Designing a nanobody against a Wzy polymerase domain-containing protein

The target is a bacterial Wzy polymerase domain-containing protein, and the sequence here may be just one domain of it.

Target sequence: NYVLTQFEQSQPLNPELLKNVTNPLVWQDRFDWDIYSTYLNIGLHEQKAELIQPYIDWSLQIIQHKPRPAFYSNLILAYQGLGDTSRAQQIRREAEFLFPNQDFSTVQY

The site is mostly helical, running from Asp29 to His45 and from Pro69 to Leu77, with loops contributing Arg68 and several residues between Gln102 and Tyr109. The binder is a 114-residue nanobody, numbered sequentially along its chain instead of by an antibody scheme.

Starting nanobody: DVQLQESGGGLVQAGGSLRLSCAASGSIFRFLEMGWWRQAPGKEREFVARILLVGKTKLADSVKGRFTISIDSAENTLALQMNRLKPEDTAVYYCFATGFDEYWGQGTQVTVSS

In silico complex, binder last:
């Protein structure tokens, strides 16, 4: 994964690039999504809140417009990875209400 | 255009082993988690195992000690090593992944004969 390689080479991530990558209006191809998911995985692996929090902020905007089970699963993992169990539990309760036929019990950081 | 393709299913006698693989289109780092669910005839789909891309795993109680889930990043695949198989493990096994959306493979049949 080229983004992971760039991060591991200690290249500074431009915050404006992260904002553009996570902006729903510029989310037009799968490449931008791959970068976005990779940043969250790096953030969770390295325990870097600055890579996790932008994913959270963006995902919260997305679910207001188009709630999706996968985004709720990802938010639970992200909040748990930050150690914010209260917000993770709140997100889980909302997901279970919105998607009663989905099983979120296996979603655990 | 995310695609997951399972392989490695088949017929095996009780006590035997099988290794399932799931190939993903594109990099697996597009996902936060991958895993396996299974569905026996006439039953609800049930959780088997999942792995977070950061390495954390979870297995269903019914398969702990017998199944191992892993990611081969060089091969860009998810694997499920199934040992000491029982007839109760007979099911269609589905690869799943979560990222932008929830993605499911088409399934591979595992049949364990007594």
């Amino acid at each position: 994964n080229y983004v992971l390689t760039q991060f591991e080479q200690s290249q500074p991530l431009n915050p404006e690039l992260l904002k553009n990558v996570t902006n729903p209006l510029v989310w037009q191809d799968r490449f931008d999504w791959d970068i976005y998911s990779t940043y969250l995985n790096i953030g969770l692996h390295e325990q870097k809140a600055e890579l996790i929090q932008p994913y959270i902020d963006w995902s919260l905007q997305i679910i207001q417009h188009k709630p999706r089970p996968a985004f709720y699963s990802n938010l639970i993992l992200a909040y748990q990875g930050l150690g914010d169990t209260s917000r993770a539990q709140q997100i889980r309760r909302e997901a279970e209400f919105l998607f009663p036929n989905q099983d979120f019990s296996t979603v655990q950081y | 255009d995310v695609q997951l393709q399972e392989s490695g299913g088949g017929l095996v006698q009780a006590g035997g082993s099988l290794r399932l693989s799931c190939a993903a289109s594109g990099s697996i780092f597009r996902f936060l988690e991958m895993g396996w669910w299974r569905q026996a005839p006439g039953k609800e789909r049930e959780f088997v195992a999942r792995i977070l891309l950061v390495g954390k795993t979870k297995l269903a109680d019914s398969v702990k000690g017998r199944f191992t889930i892993s990611i081969d990043s060089a091969e860009n695949t998810l694997a499920l090593q199934m040992n000491r198989l029982k007839p109760e493990d007979t099911a269609v096994y589905y690869c799943f992944a979560t990222g932008f959306d929830e993605y499911w493979g088409q399934g591979t049949q595992v049949t364990v004969s007594s």

Every structure and outcome below comes from computation, not from experiment. Each candidate makes one change to the working design, the best so far, and is compared with it.

1. Is p.Phe29Ser harmful or helpful? Harmful, the prediction suggests. In the binder's CDR1 loop, Phe29 rests against target Leu4 while its backbone hydrogen-bonds to target Asn41. The serine candidate has no reliable pose, so the cause is uncertain, but a small polar group is a poor substitute for a hydrophobic ring.

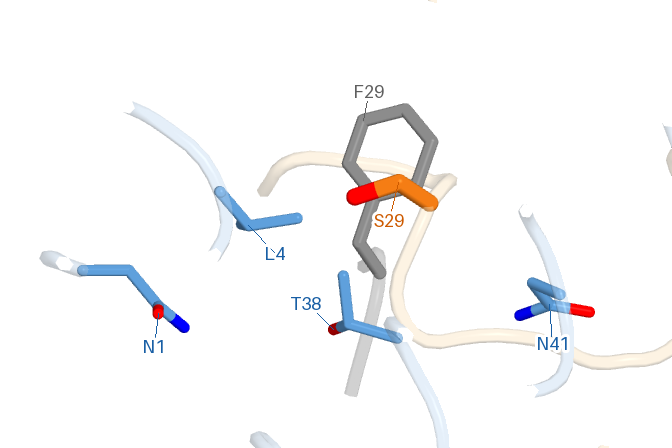
Binder p.Phe29Ser near target Leu4, Thr38 and Asn41, with the old side chain gray, the new one orange and target residues blue. Only one of the repeated predictions is pictured each time, with dashes for its possible hydrogen bonds; some don't hold up in repeat predictions, and the text doesn't count them.

2. Does p.Gly99Lys reduce how well the binder holds the target? Yes, the predicted hold is much reduced. Gly99, in CDR3, makes a backbone hydrogen bond to target Asn74. With lysine, the binder cannot be placed with confidence. A backbone this close to the target may leave no room for a long, charged side chain.

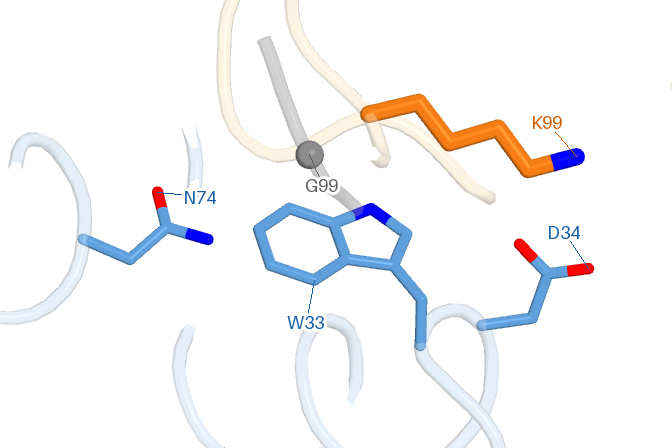
Binder p.Gly99Lys with target Trp33, Asp34 and Asn74.

3. Is p.Gly99Ile positive, negative or null for affinity? Negative, most likely, by the computation. Again no trustworthy pose emerges to show what becomes of the bond to target Asn74. Isoleucine is uncharged, so charge alone is unlikely to be the trouble at this position.

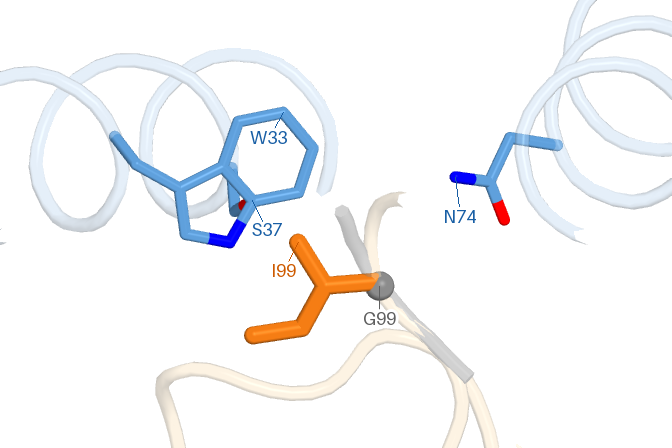
Binder p.Gly99Ile, laid onto the earlier design's pose, with target Trp33, Ser37 and Asn74.

4. Does p.Phe29Pro harm or help? It is predicted to harm, and the pose is unresolved. Proline stiffens the backbone that meets target Asn41 and, like serine, removes the ring that touches target Leu4. That shared loss may account for both results.

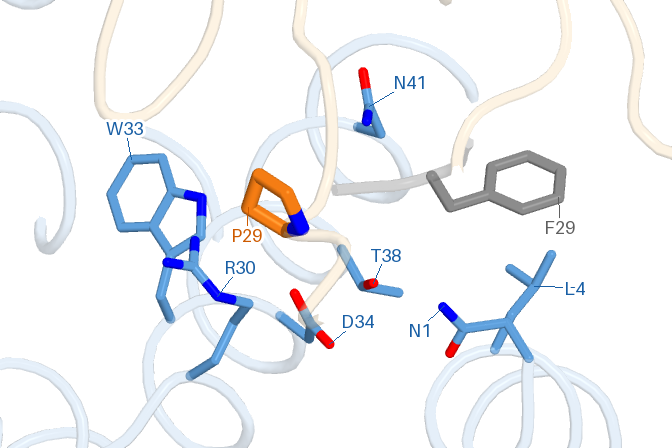
Binder p.Phe29Pro, laid onto the earlier design's pose, with target residues including Leu4, Trp33 and Asn41.

5. Does p.Gly99Pro loosen the binder's grip? Yes, the modelled grip is looser, with no dependable pose. Proline lacks an amide hydrogen and restricts the backbone, which could disturb the bond to target Asn74. Three very different replacements all do worse, suggesting that this spot needs glycine's small size or flexibility.

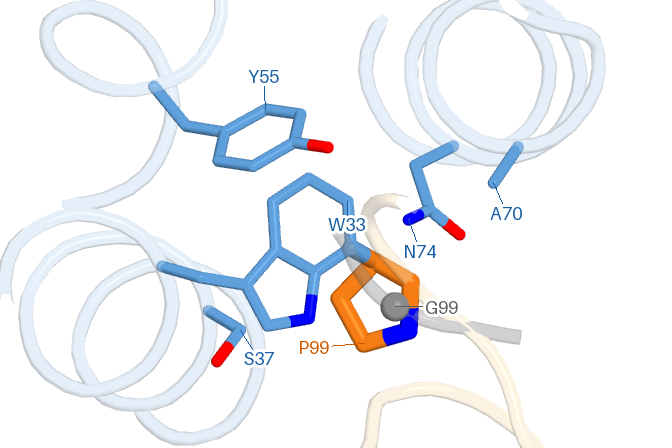
Binder p.Gly99Pro with target residues including Trp33, Ala70 and Asn74.

6. How does p.Phe100Trp rate for affinity: positive, negative or null? Positive, according to the prediction. Phe100, in CDR3, lies against target Trp33 and Phe71. Tryptophan keeps both contacts, reaches target Gln28 and Arg68, and adds a hydrogen bond from its backbone to Arg68. The larger ring probably fills this aromatic patch more fully. The change is carried into the working design.

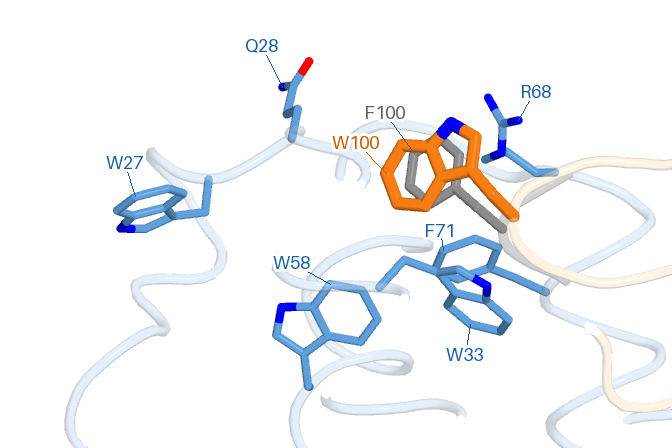
Binder p.Phe100Trp with target residues including Gln28, Trp33, Arg68 and Phe71.

7. Is p.Leu53Phe harmful or helpful? Very harmful, the model indicates. Leu53, in CDR2, only grazes target Asn41, yet phenylalanine leaves the complex without a convincing pose. So light a contact does not explain the size of the loss, though a rigid ring may fit the loop badly.

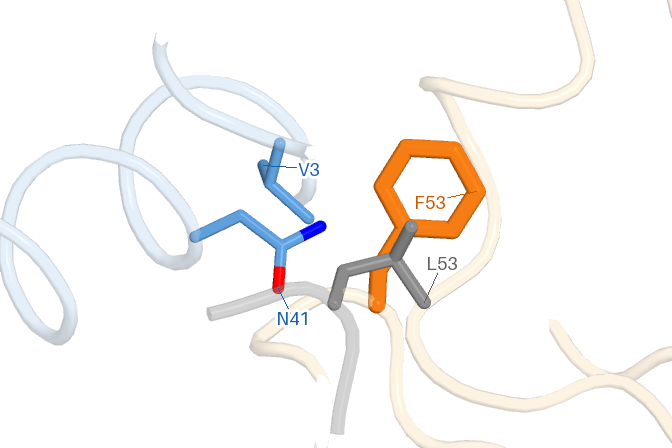
Binder p.Leu53Phe with target Val3 and Asn41.

8. Does p.Leu53Lys weaken the hold? Yes, the computed hold is far weaker, and again the pose is uncertain. Lysine brings a charge to the spot beside target Asn41. Since both an aromatic and a charged replacement fare badly, leucine's particular shape may be what counts.

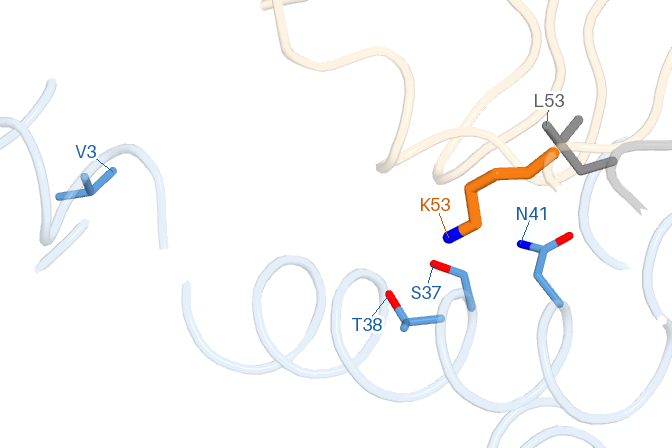
Binder p.Leu53Lys with target Val3, Ser37, Thr38 and Asn41.

9. Is p.Arg30Trp positive, negative or null for affinity? Null, most likely, as the prediction hardly moves. The binder's Arg30, in CDR1, forms a salt bridge with target Asp34 and a backbone hydrogen bond to target Trp33, but sits near the like charge of the target's own Arg30. Tryptophan gives up both bonds, leans on target Arg30 and Trp33, and hydrogen-bonds to Asp34. Elsewhere, binder Ser73 meets target Tyr2 and binder Trp100 meets target Asp29, while binder Thr98 leaves target Ala70. Gains and losses seem to cancel, and the working design keeps arginine.

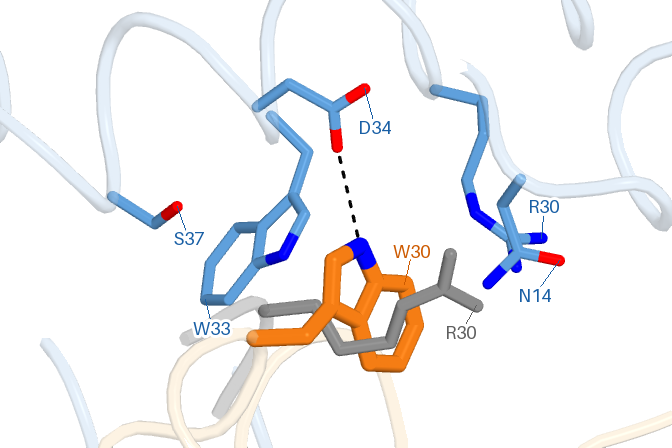
Binder p.Arg30Trp with target residues including Arg30, Trp33, Asp34 and Ser37.

10. Does p.Leu52Val harm or help? Harm is the predicted result. Leu52, in CDR2, spans target Leu77 and Tyr109, whereas the shorter valine reaches only Leu77. Binder Leu32 gains a contact with Leu77, but binder Thr98 loses target Ala70 and Gly99 loses its bond to target Asn74. Leucine's extra reach appears to help seat the wider interface.

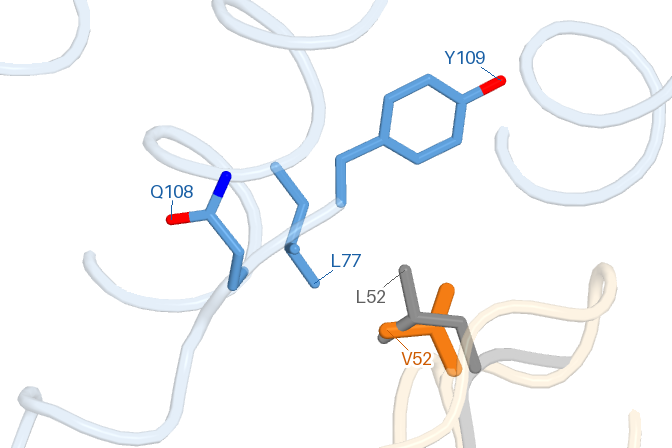
Binder p.Leu52Val with target Leu77, Gln108 and Tyr109.

11. Does p.Thr98Ser reduce the binder's hold? Yes, in the model it does. Thr98, in CDR3, sits snugly against target Ala70, while serine only brushes Ala70 and Asn74. Binder Trp100 picks up target Asp29, apparently too little to compensate. Threonine's methyl group probably supplies the fit against the small, nonpolar alanine.

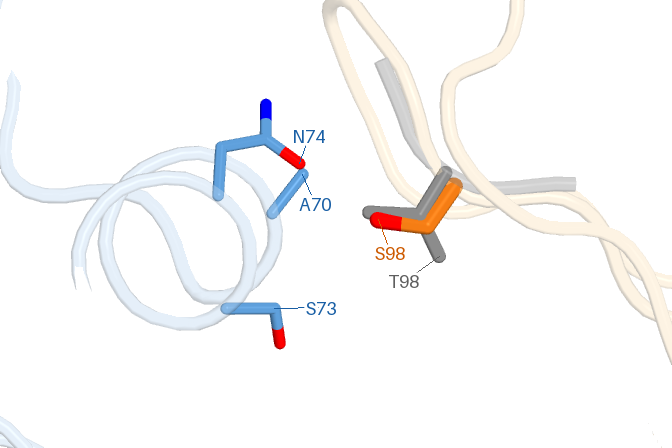
Binder p.Thr98Ser with target Ala70, Ser73 and Asn74.

12. For affinity, is p.Glu33His positive, negative or null? Strongly negative, by prediction. Glu33, in CDR1, makes glancing contact with target Leu77 and Thr106, and histidine keeps only the first. Although binder Leu32 gains Leu77, binder Val54 loses target Leu44 and Gly99 loses its bond to target Asn74. These wider shifts suggest that glutamate helps position the loops.

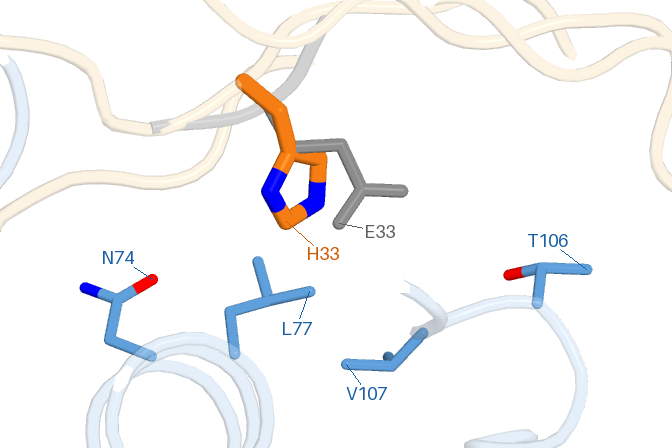
Binder p.Glu33His with target Asn74, Leu77, Thr106 and Val107.

13. Is p.Lys58Asn harmful or helpful? Very harmful, the computation says. Lys58, in CDR2, just skims target Ser105 and Thr106, and the shorter, neutral asparagine yields no credible pose. The contacts do not explain so large an effect.

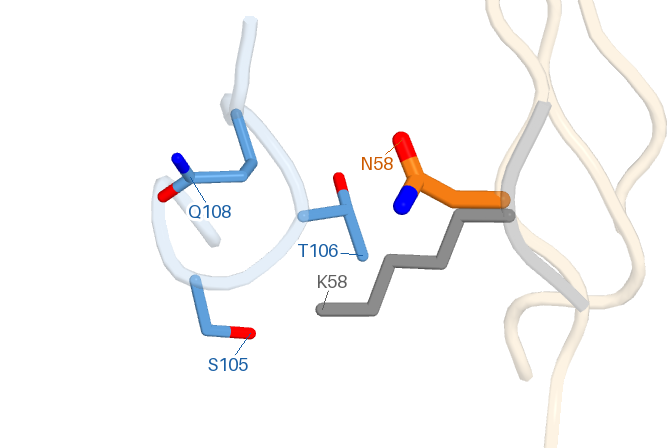
Binder p.Lys58Asn with target Ser105, Thr106 and Gln108.

14. Does p.Arg30His weaken the grip? No, the predicted grip becomes firmer. Histidine gives up the salt bridge with target Asp34 but stays against that residue and hydrogen-bonds to its backbone. It keeps the backbone bond to target Trp33 and adds a bond to target Ser37, while binder Trp100 gains target Asp29. Tryptophan also removes the repulsion from target Arg30, without a net gain, so histidine's advantage probably involves its compact, polar fit. The change joins the working design.

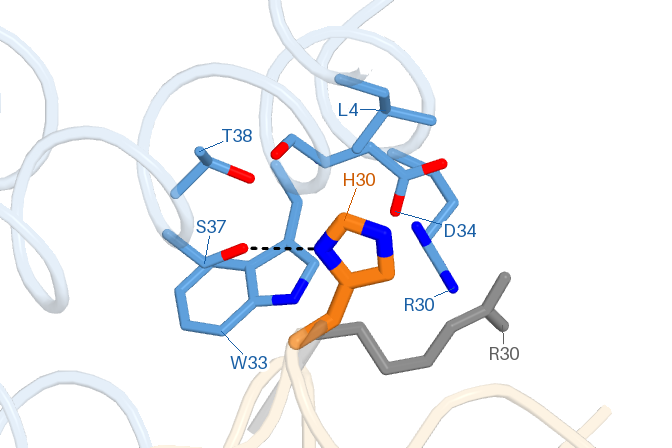
Binder p.Arg30His with target residues including Arg30, Trp33, Asp34 and Ser37.

15. Is p.Trp100Asn positive, negative or null for affinity? Sharply negative, as modelled. Binder Trp100 now touches target Asp29, Arg30, Trp33, Arg68 and Phe71. Asparagine keeps only the Trp33 contact and the backbone bond to Arg68. Binder Phe29 loses its bond to target Asn41, and binder His30 trades its bonds to Ser37 and the Asp34 backbone for another to Asp34. With tryptophan ahead of phenylalanine and asparagine far behind tryptophan, broad aromatic surface looks important here.

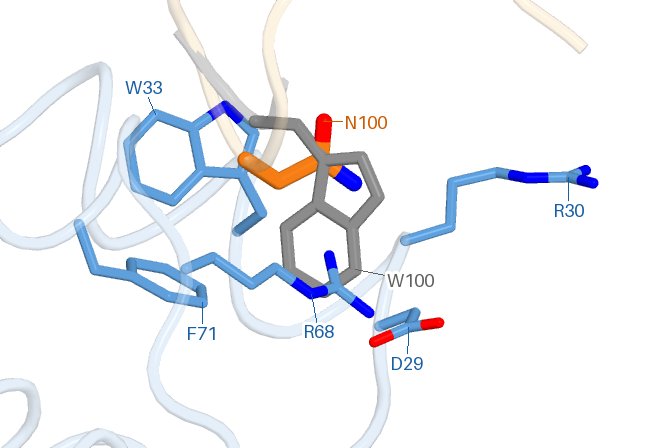
Binder p.Trp100Asn with target Asp29, Arg30, Trp33, Arg68 and Phe71.

16. Does p.Phe31Trp harm or help? It is predicted to do great harm. Phe31, in CDR1, hydrogen-bonds to target Asn41 through its backbone, and the tryptophan candidate cannot be reliably positioned. The bigger ring may crowd the loop, though the contacts cannot confirm this.

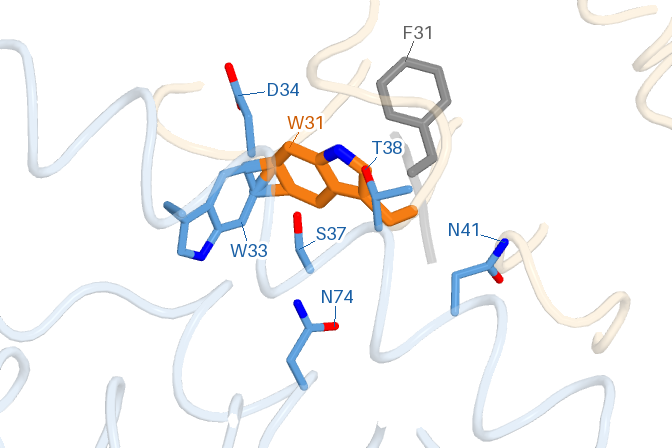
Binder p.Phe31Trp with target residues including Trp33, Ser37, Asn41 and Asn74.

The best design carries p.Arg30His and p.Phe100Trp. It is predicted to be far better than the start, with moderate confidence in its modelled interface.

Final nanobody: DVQLQESGGGLVQAGGSLRLSCAASGSIFHFLEMGWWRQAPGKEREFVARILLVGKTKLADSVKGRFTISIDSAENTLALQMNRLKPEDTAVYYCFATGWDEYWGQGTQVTVSS

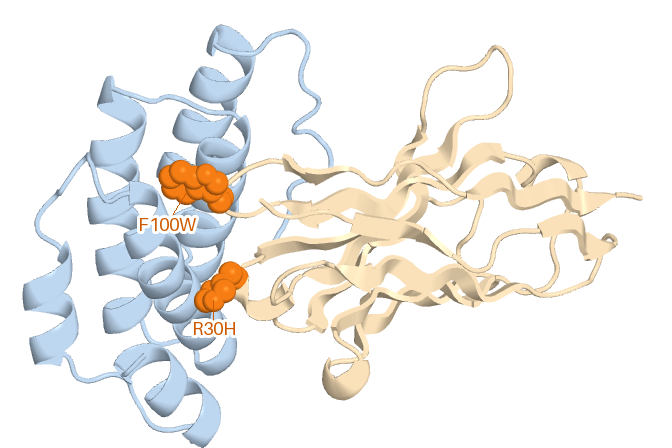
The final complex, with the target pale blue, the binder pale orange and side chains that differ from the start as orange spheres.

So what does this target want? The predictions favor a large aromatic at binder position 100, covering target Trp33, Arg68 and Phe71, and a compact hydrogen-bonding histidine at 30, beside target Asp34 and Ser37. They favor glycine at 99 against target Asn74, threonine at 98 against target Ala70, and leucine at 52 to span target Leu77 and Tyr109. Phenylalanine is preferred at 29 and 31, whose backbones bond to target Asn41. Binder Leu32, Phe47, Arg50, Val54, Lys56 and Glu102 also contribute contacts, but are untested.

The predictions argue against adding a side chain at 99, enlarging 31, or shrinking 29, 52, 98 or 100. They also favor keeping binder Glu33, Leu53 and Lys58, where even a light touch on the target does not make a residue safe to replace.